Client: The target is a JAB domain-containing protein from Actinomycetota, with this sequence: MVVIPAEVRAQLVAHSEREAPNEACGLVLFREDRAQRYEPGRNAASSPYRFELEFDDPEIWFAEDDGYELAVFHSHVSAPARPSRTDVENIGLWEGKPYLVYSIHRDDLAAFRIEDGRIEELPVTR

The starting minibinder is: DIELIEAALRRLGIDVDRAEIRELGRWTEPDDGGRLADYALYLVKVRSPDGRRREVLIVRVVRARDDRDEYVVTLRRLTPEGSETFVFLLPPPQ

Consultant: Every structure and binding outcome we discuss is a computed prediction, with no measurement behind it.

Client: The first design makes two swaps in the binder, E29Q and R76H. E29 forms a salt bridge with target R50, and R76 forms one with target E54. Is the effect on affinity positive, negative, or null?

Consultant: Negative, by the prediction, so the starting design remains the current lead. The variant has no reliable placement on the target. Each swap gives up a charge that had a partner, which may explain the loss, but their effects can't be separated.

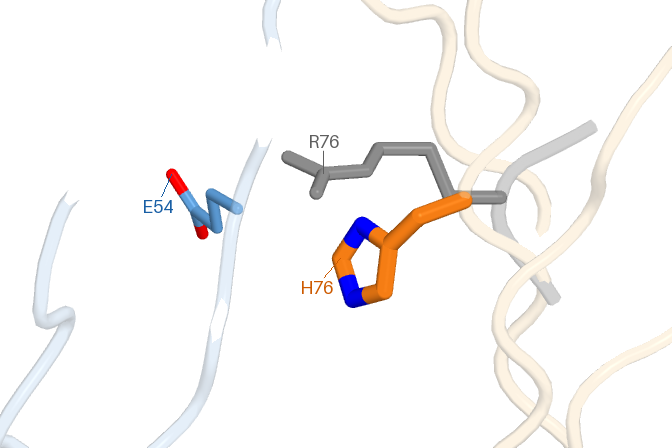
R76H beside target E54, with the old side chain in gray, the new one in orange and the target in blue. Only one of the repeated predictions is pictured each time, with dashes for its possible hydrogen bonds; only those that persist from model to model count as bonds in the text.

Client: Binder K45, on strand 2, lies against target W61 and F62, hydrogen-bonds to the W61 backbone and pairs with target E64. Would you expect K45R to help the binder engage?

Consultant: No, it is predicted to hinder engagement severely, and it is dropped. No trustworthy pose emerges. Arginine keeps the positive charge, so perhaps its larger tip is hard to accommodate in this particular sequence, but the contacts don't establish a cause.

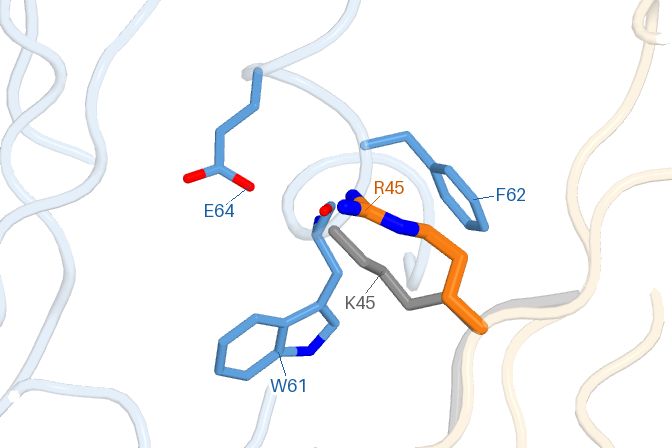
K45R laid onto the earlier design's pose, with target W61, F62 and E64.

Client: Next come E23S and P80K. E23, on strand 1, shares a backbone-to-backbone hydrogen bond with target L93, while P80 sits in a loop without any lasting target contact. What is the net effect on binding?

Consultant: A predicted net gain, and both swaps enter the current lead. S23 keeps the backbone bond, which needs no particular side chain, and K80 just brushes target D57 and P58. Removing a negative charge and adding a positive one may suit this acidic surface, though neither swap can take the credit alone.

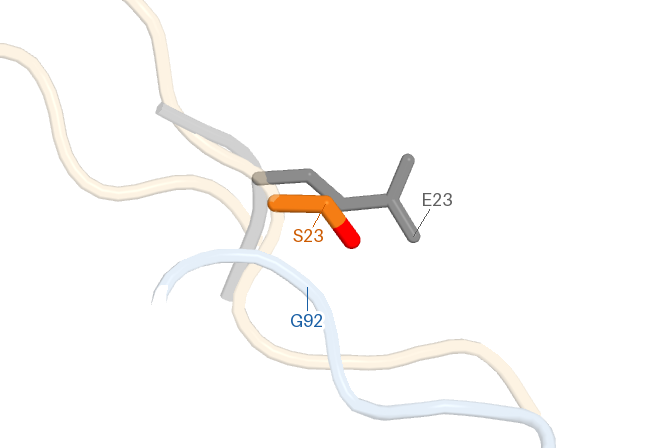
E23S shown with target G92.

Client: Binder R26 makes a backbone hydrogen bond to target N90, and K45 still rests on target W61 and F62, bonding to the W61 backbone. With R26P and K45Y, would the binder hold on more firmly?

Consultant: No, far less firmly in the prediction, and the bound arrangement is uncertain. Proline lacks a backbone NH and often distorts strands, while tyrosine puts a bulky neutral ring where a flexible cation was. Either could be responsible, and neither is kept.

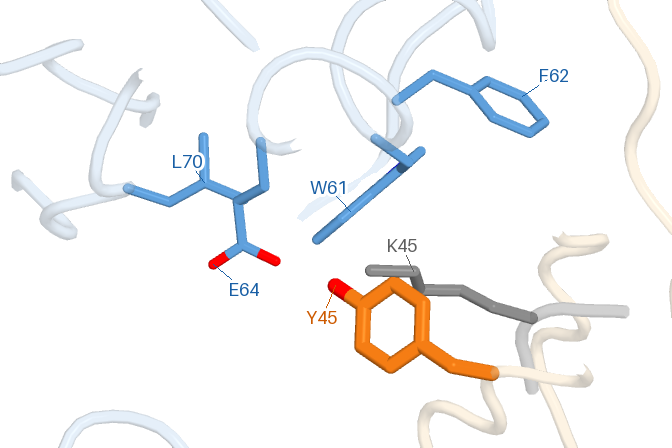
K45Y among target W61, F62, E64 and L70.

Client: On binder strand 3, R54 forms salt bridges with target E59 and D65 and leans on target F62. Would the R54T variant outcompete the current lead?

Consultant: No, it is expected to lose by a wide margin. Its position on the target is unresolved, but threonine is short and uncharged, so it probably cannot span those acids or cover the ring as arginine does.

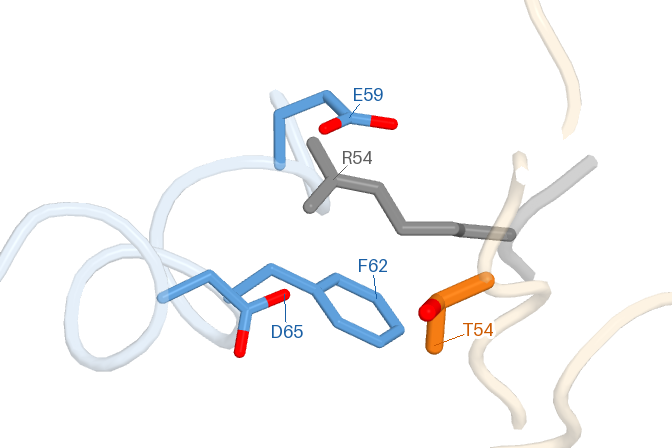
R54T laid onto the earlier design's pose, with target E59, F62 and D65.

Client: Its neighbor in the binder, E55, only grazes target F62. With E55F, is binding tightened or loosened?

Consultant: Seemingly neither, as modelled, so the swap isn't taken up. F55 also only grazes F62. Adjacent side chains on a strand point to opposite faces, so the new ring probably has little chance to bury itself against the target.

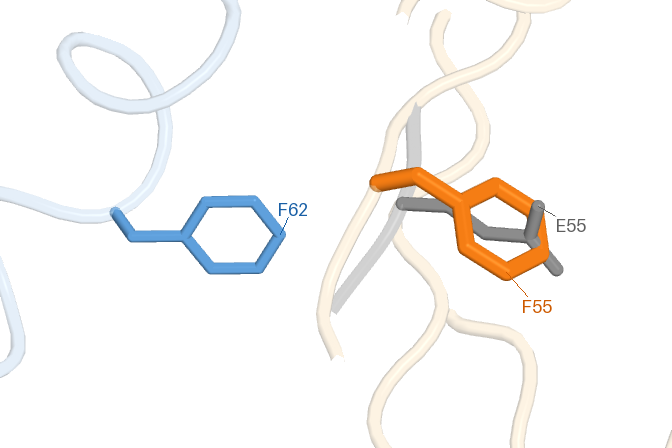
E55F shown with target F62.

Client: Binder R76, on strand 4, pairs with target E54 and sits near the like charge of target R42. Is the effect of R76K on affinity positive, negative, or null?

Consultant: Null, by the prediction, and R76 stays. Lysine keeps both the salt bridge and the positive neighbor, suggesting that either long cation can serve here.

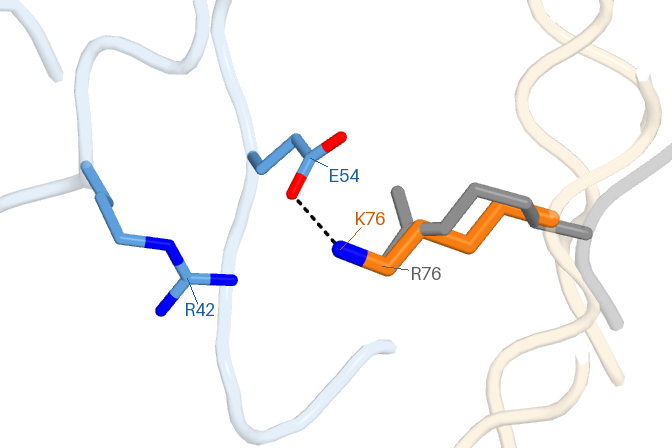
R76K with target R42 and E54.

Client: Binder V56 nestles against target P58, W61 and F62, while K80 skims target D57 and P58. Would you expect V56M with K80Y to help?

Consultant: No, the pair is predicted to hinder engagement badly, leaving no dependable pose. Valine is compact and favors strands, and a longer methionine may crowd that hydrophobic patch. Losing the lysine's charge could contribute too. Both swaps are discarded.

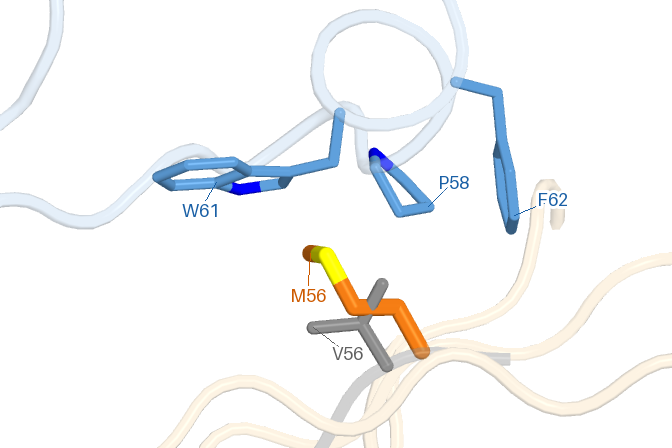
V56M with target P58, W61 and F62.

Client: Another design combines V56T, facing that same patch, with R60F. Binder R60 has a salt bridge to target E52. What is the net effect?

Consultant: A large net loss in predicted binding, with no credible complex to inspect. Threonine is about valine's size but brings a hydroxyl to a nonpolar surface, and phenylalanine cannot make a salt bridge. Either might hurt, and the current lead stands.

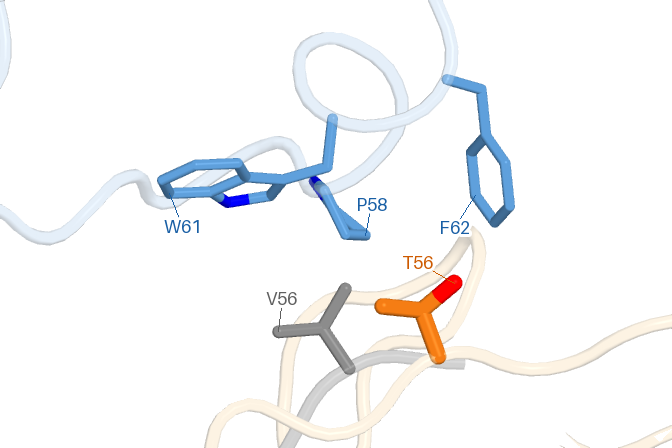
V56T facing target P58, W61 and F62.

Client: Back to binder R54, which touches target E59, F62 and D65. With R54H, would the binder hold on more firmly?

Consultant: No, its modelled hold is far weaker, and its placement is again unreliable. Histidine offers a ring, but is shorter than arginine and mostly neutral. Together with the threonine result, this suggests the position needs reach and positive charge.

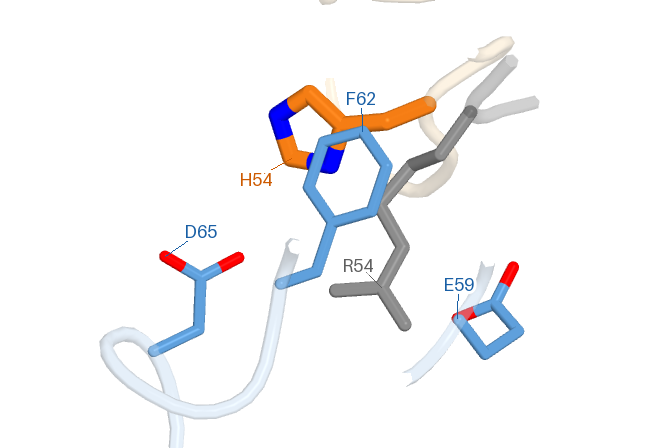
R54H laid onto the earlier design's pose, with target E59, F62 and D65.

Client: Binder R47, on strand 2, lies against target F62 and pairs with target D65. Would R47E outcompete the current lead?

Consultant: No, it is predicted to lose heavily. There is no firm pose to read contacts from, but reversing the charge beside D65 would plausibly turn attraction into repulsion.

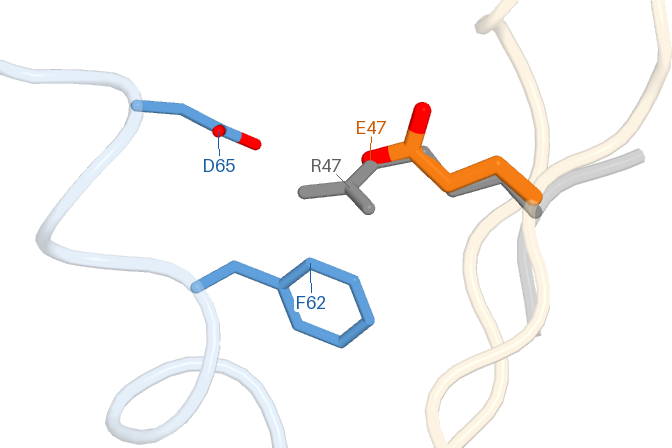
R47E with target F62 and D65.

Client: On strand 1, binder R22 rests against target L93. With R22D, is binding tightened or loosened?

Consultant: Tightened, by the look of the prediction, and R22D joins the current lead. D22 still rests on L93. Elsewhere, binder W27 now meets target N90 and binder Y39 hydrogen-bonds to target R50, while the bridge from binder R60 to target E52 disappears. The binder may settle a little differently, since the local contact doesn't explain the gain.

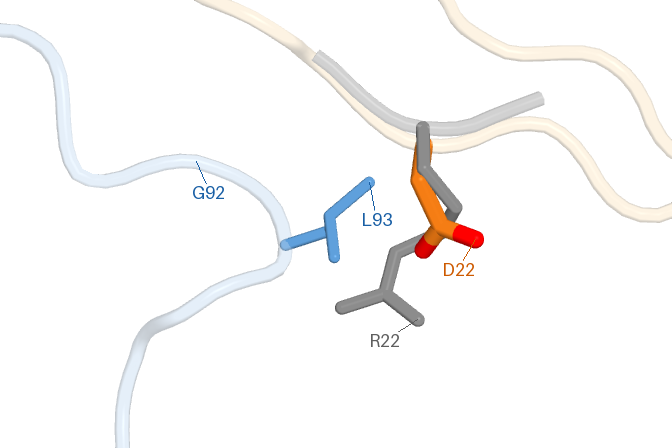
R22D with target G92 and L93.

Client: R47I replaces the binder arginine that touches target F62 and D65. Is the effect on affinity positive, negative, or null?

Consultant: Strongly negative, as computed, so R47 stays. I47 still contacts F62 but has no bridge to D65. Binder R60 regains target E52, while binder W27, Y39 and K80 lose their contacts with target N90, R50 and D57, respectively. With both glutamate and isoleucine faring poorly, the positive charge seems to matter, and hydrophobic contact alone looks insufficient.

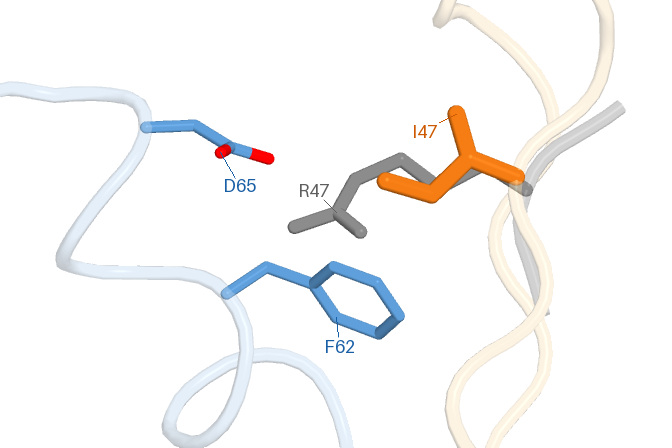
R47I with target F62 and D65.

Client: Now K45R comes with L78D. K45 contacts target W61 and F62 and bridges to target E64, and L78, on strand 4, sits against target P58. Would you expect the pair to help?

Consultant: No, predicted engagement seems unaffected, and the pair is not adopted. R45 reproduces the lysine's contacts, including the bond to the W61 backbone, and D78 still touches P58. Binder R60 regains target E52 and binder R76 settles against target E54, but the links from binder W27 to target N90 and binder Y39 to target R50 go. Arginine can evidently fit at 45 in this sequence, though the two swaps might offset each other.

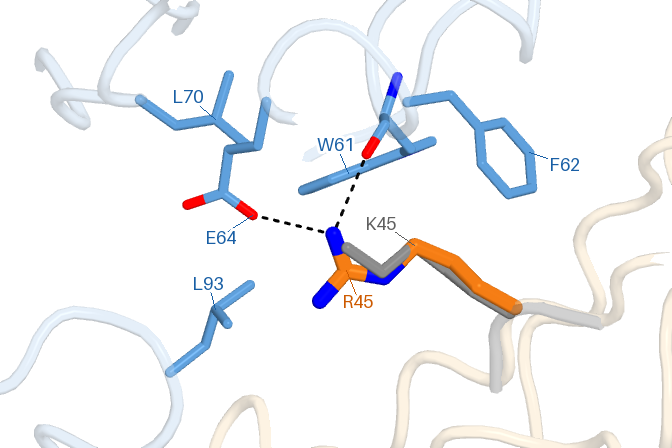
K45R among target W61, F62, E64, L70 and L93.

Client: On strand 1, binder L24 presses on target L93, and R26 has its backbone bond to target N90. Would a design with L24V and R26E outcompete the current lead?

Consultant: No, the prediction has it losing. E26 keeps the backbone bond, but V24 scarcely reaches L93 and N90. Binder R60 again picks up target E52, as binder W27 and Y39 let go of target N90 and R50. The shorter valine may pack too loosely, or the added negative charge may be unwelcome near an acidic target.

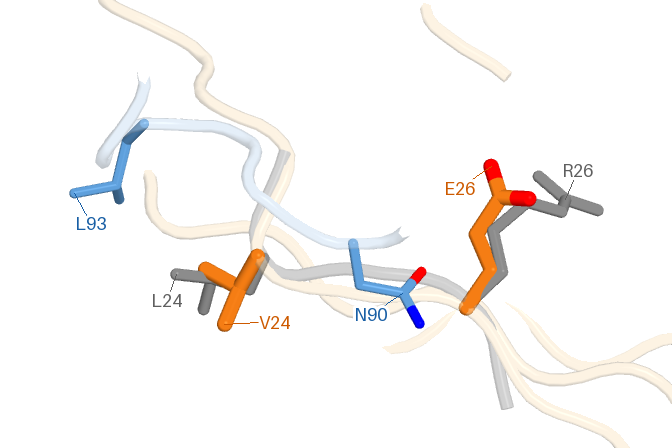
L24V and R26E with target N90 and L93.

Client: Binder Y39, on strand 2, hydrogen-bonds to target R50. With Y39Q, would the binder hold on more firmly?

Consultant: No, about as firmly as before in the model, so Y39 is retained. Q39 finds no consistent partner, binder W27 leaves target N90, and binder R60 recovers target E52. The tyrosine's bond is probably either minor or compensated by that salt bridge.

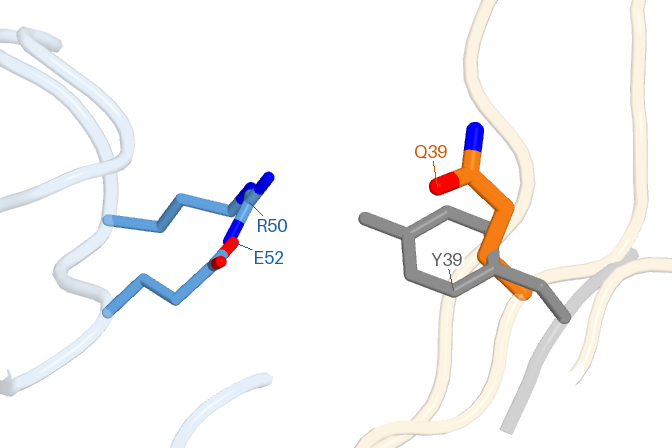
Y39Q with target R50 and E52.

Client: Consider K45R with E55Q. K45 has its contacts with target W61, F62 and E64, and E55 lightly brushes F62. Would this design outcompete the current lead?

Consultant: Yes, it is predicted to, and both swaps are kept. R45 makes the same backbone bond, ring contacts and salt bridge as lysine, and Q55 still only brushes F62, so the contacts don't explain the gain. K45R was very harmful alone in the starting design, which suggests its effect depends on the surrounding sequence. E55Q is never tested alone, so the credit belongs to the pair.

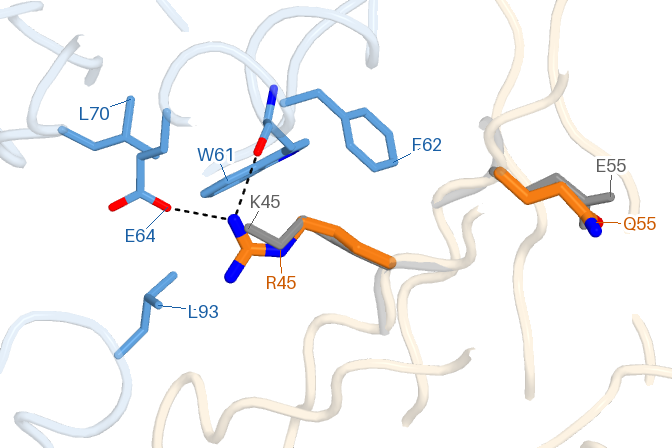
K45R and E55Q with target W61, F62, E64, L70 and L93.

Client: Which design is best overall?

Consultant: That one, carrying R22D, E23S, K45R, E55Q and P80K. It is predicted to bind far better than the start, with a confidently modelled interface. Its sequence is: DIELIEAALRRLGIDVDRAEIDSLGRWTEPDDGGRLADYALYLVRVRSPDGRRRQVLIVRVVRARDDRDEYVVTLRRLTKEGSETFVFLLPPPQ

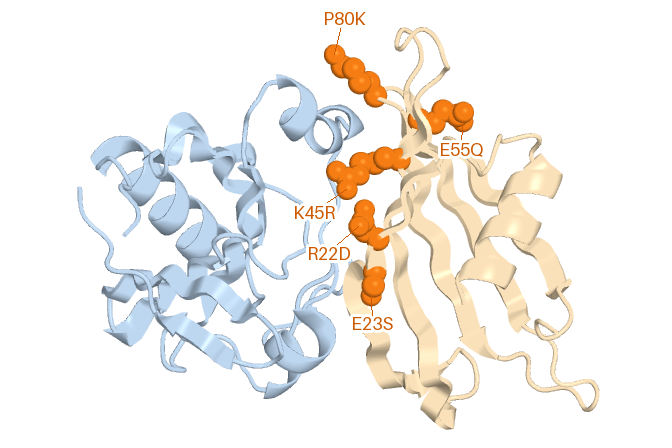
The whole final complex, with the target in pale blue, the binder in pale orange and side chains that differ from the start as orange spheres.

Client: So what does this target want from a binder?

Consultant: The predictions favor a sheet that covers the target helix bearing P58, W61 and F62 while pairing with its acids, E59, E64 and D65. That means long, positive side chains at binder positions 45, 47 and 54, able to lie against rings and form salt bridges at once. Single swaps make the clearest case for arginine at 47 and 54, whereas the choice of lysine or arginine at 45 depends on context. Compact, nonpolar V56 appears to suit the hydrophobic patch, though that evidence comes from paired swaps.

Along binder strand 1, the favored design has backbone bonds from positions 23 and 26 to target L93 and N90, with aspartate at 22 and leucine at 24 against L93. It also keeps binder E29 opposite target R50 and a cation at binder 76 opposite target E54. Binder positions 39 and 55 look more tolerant, and the salt bridge from binder R60 seems dispensable.

The predictions argue against neutralizing 47 or 54, or reversing the charge at 47. More tentatively, they disfavor proline at 26, tyrosine at 45, and a longer or polar residue at 56. Since R22D helps, they favor placing positive charge where it meets a target acid over adding it everywhere.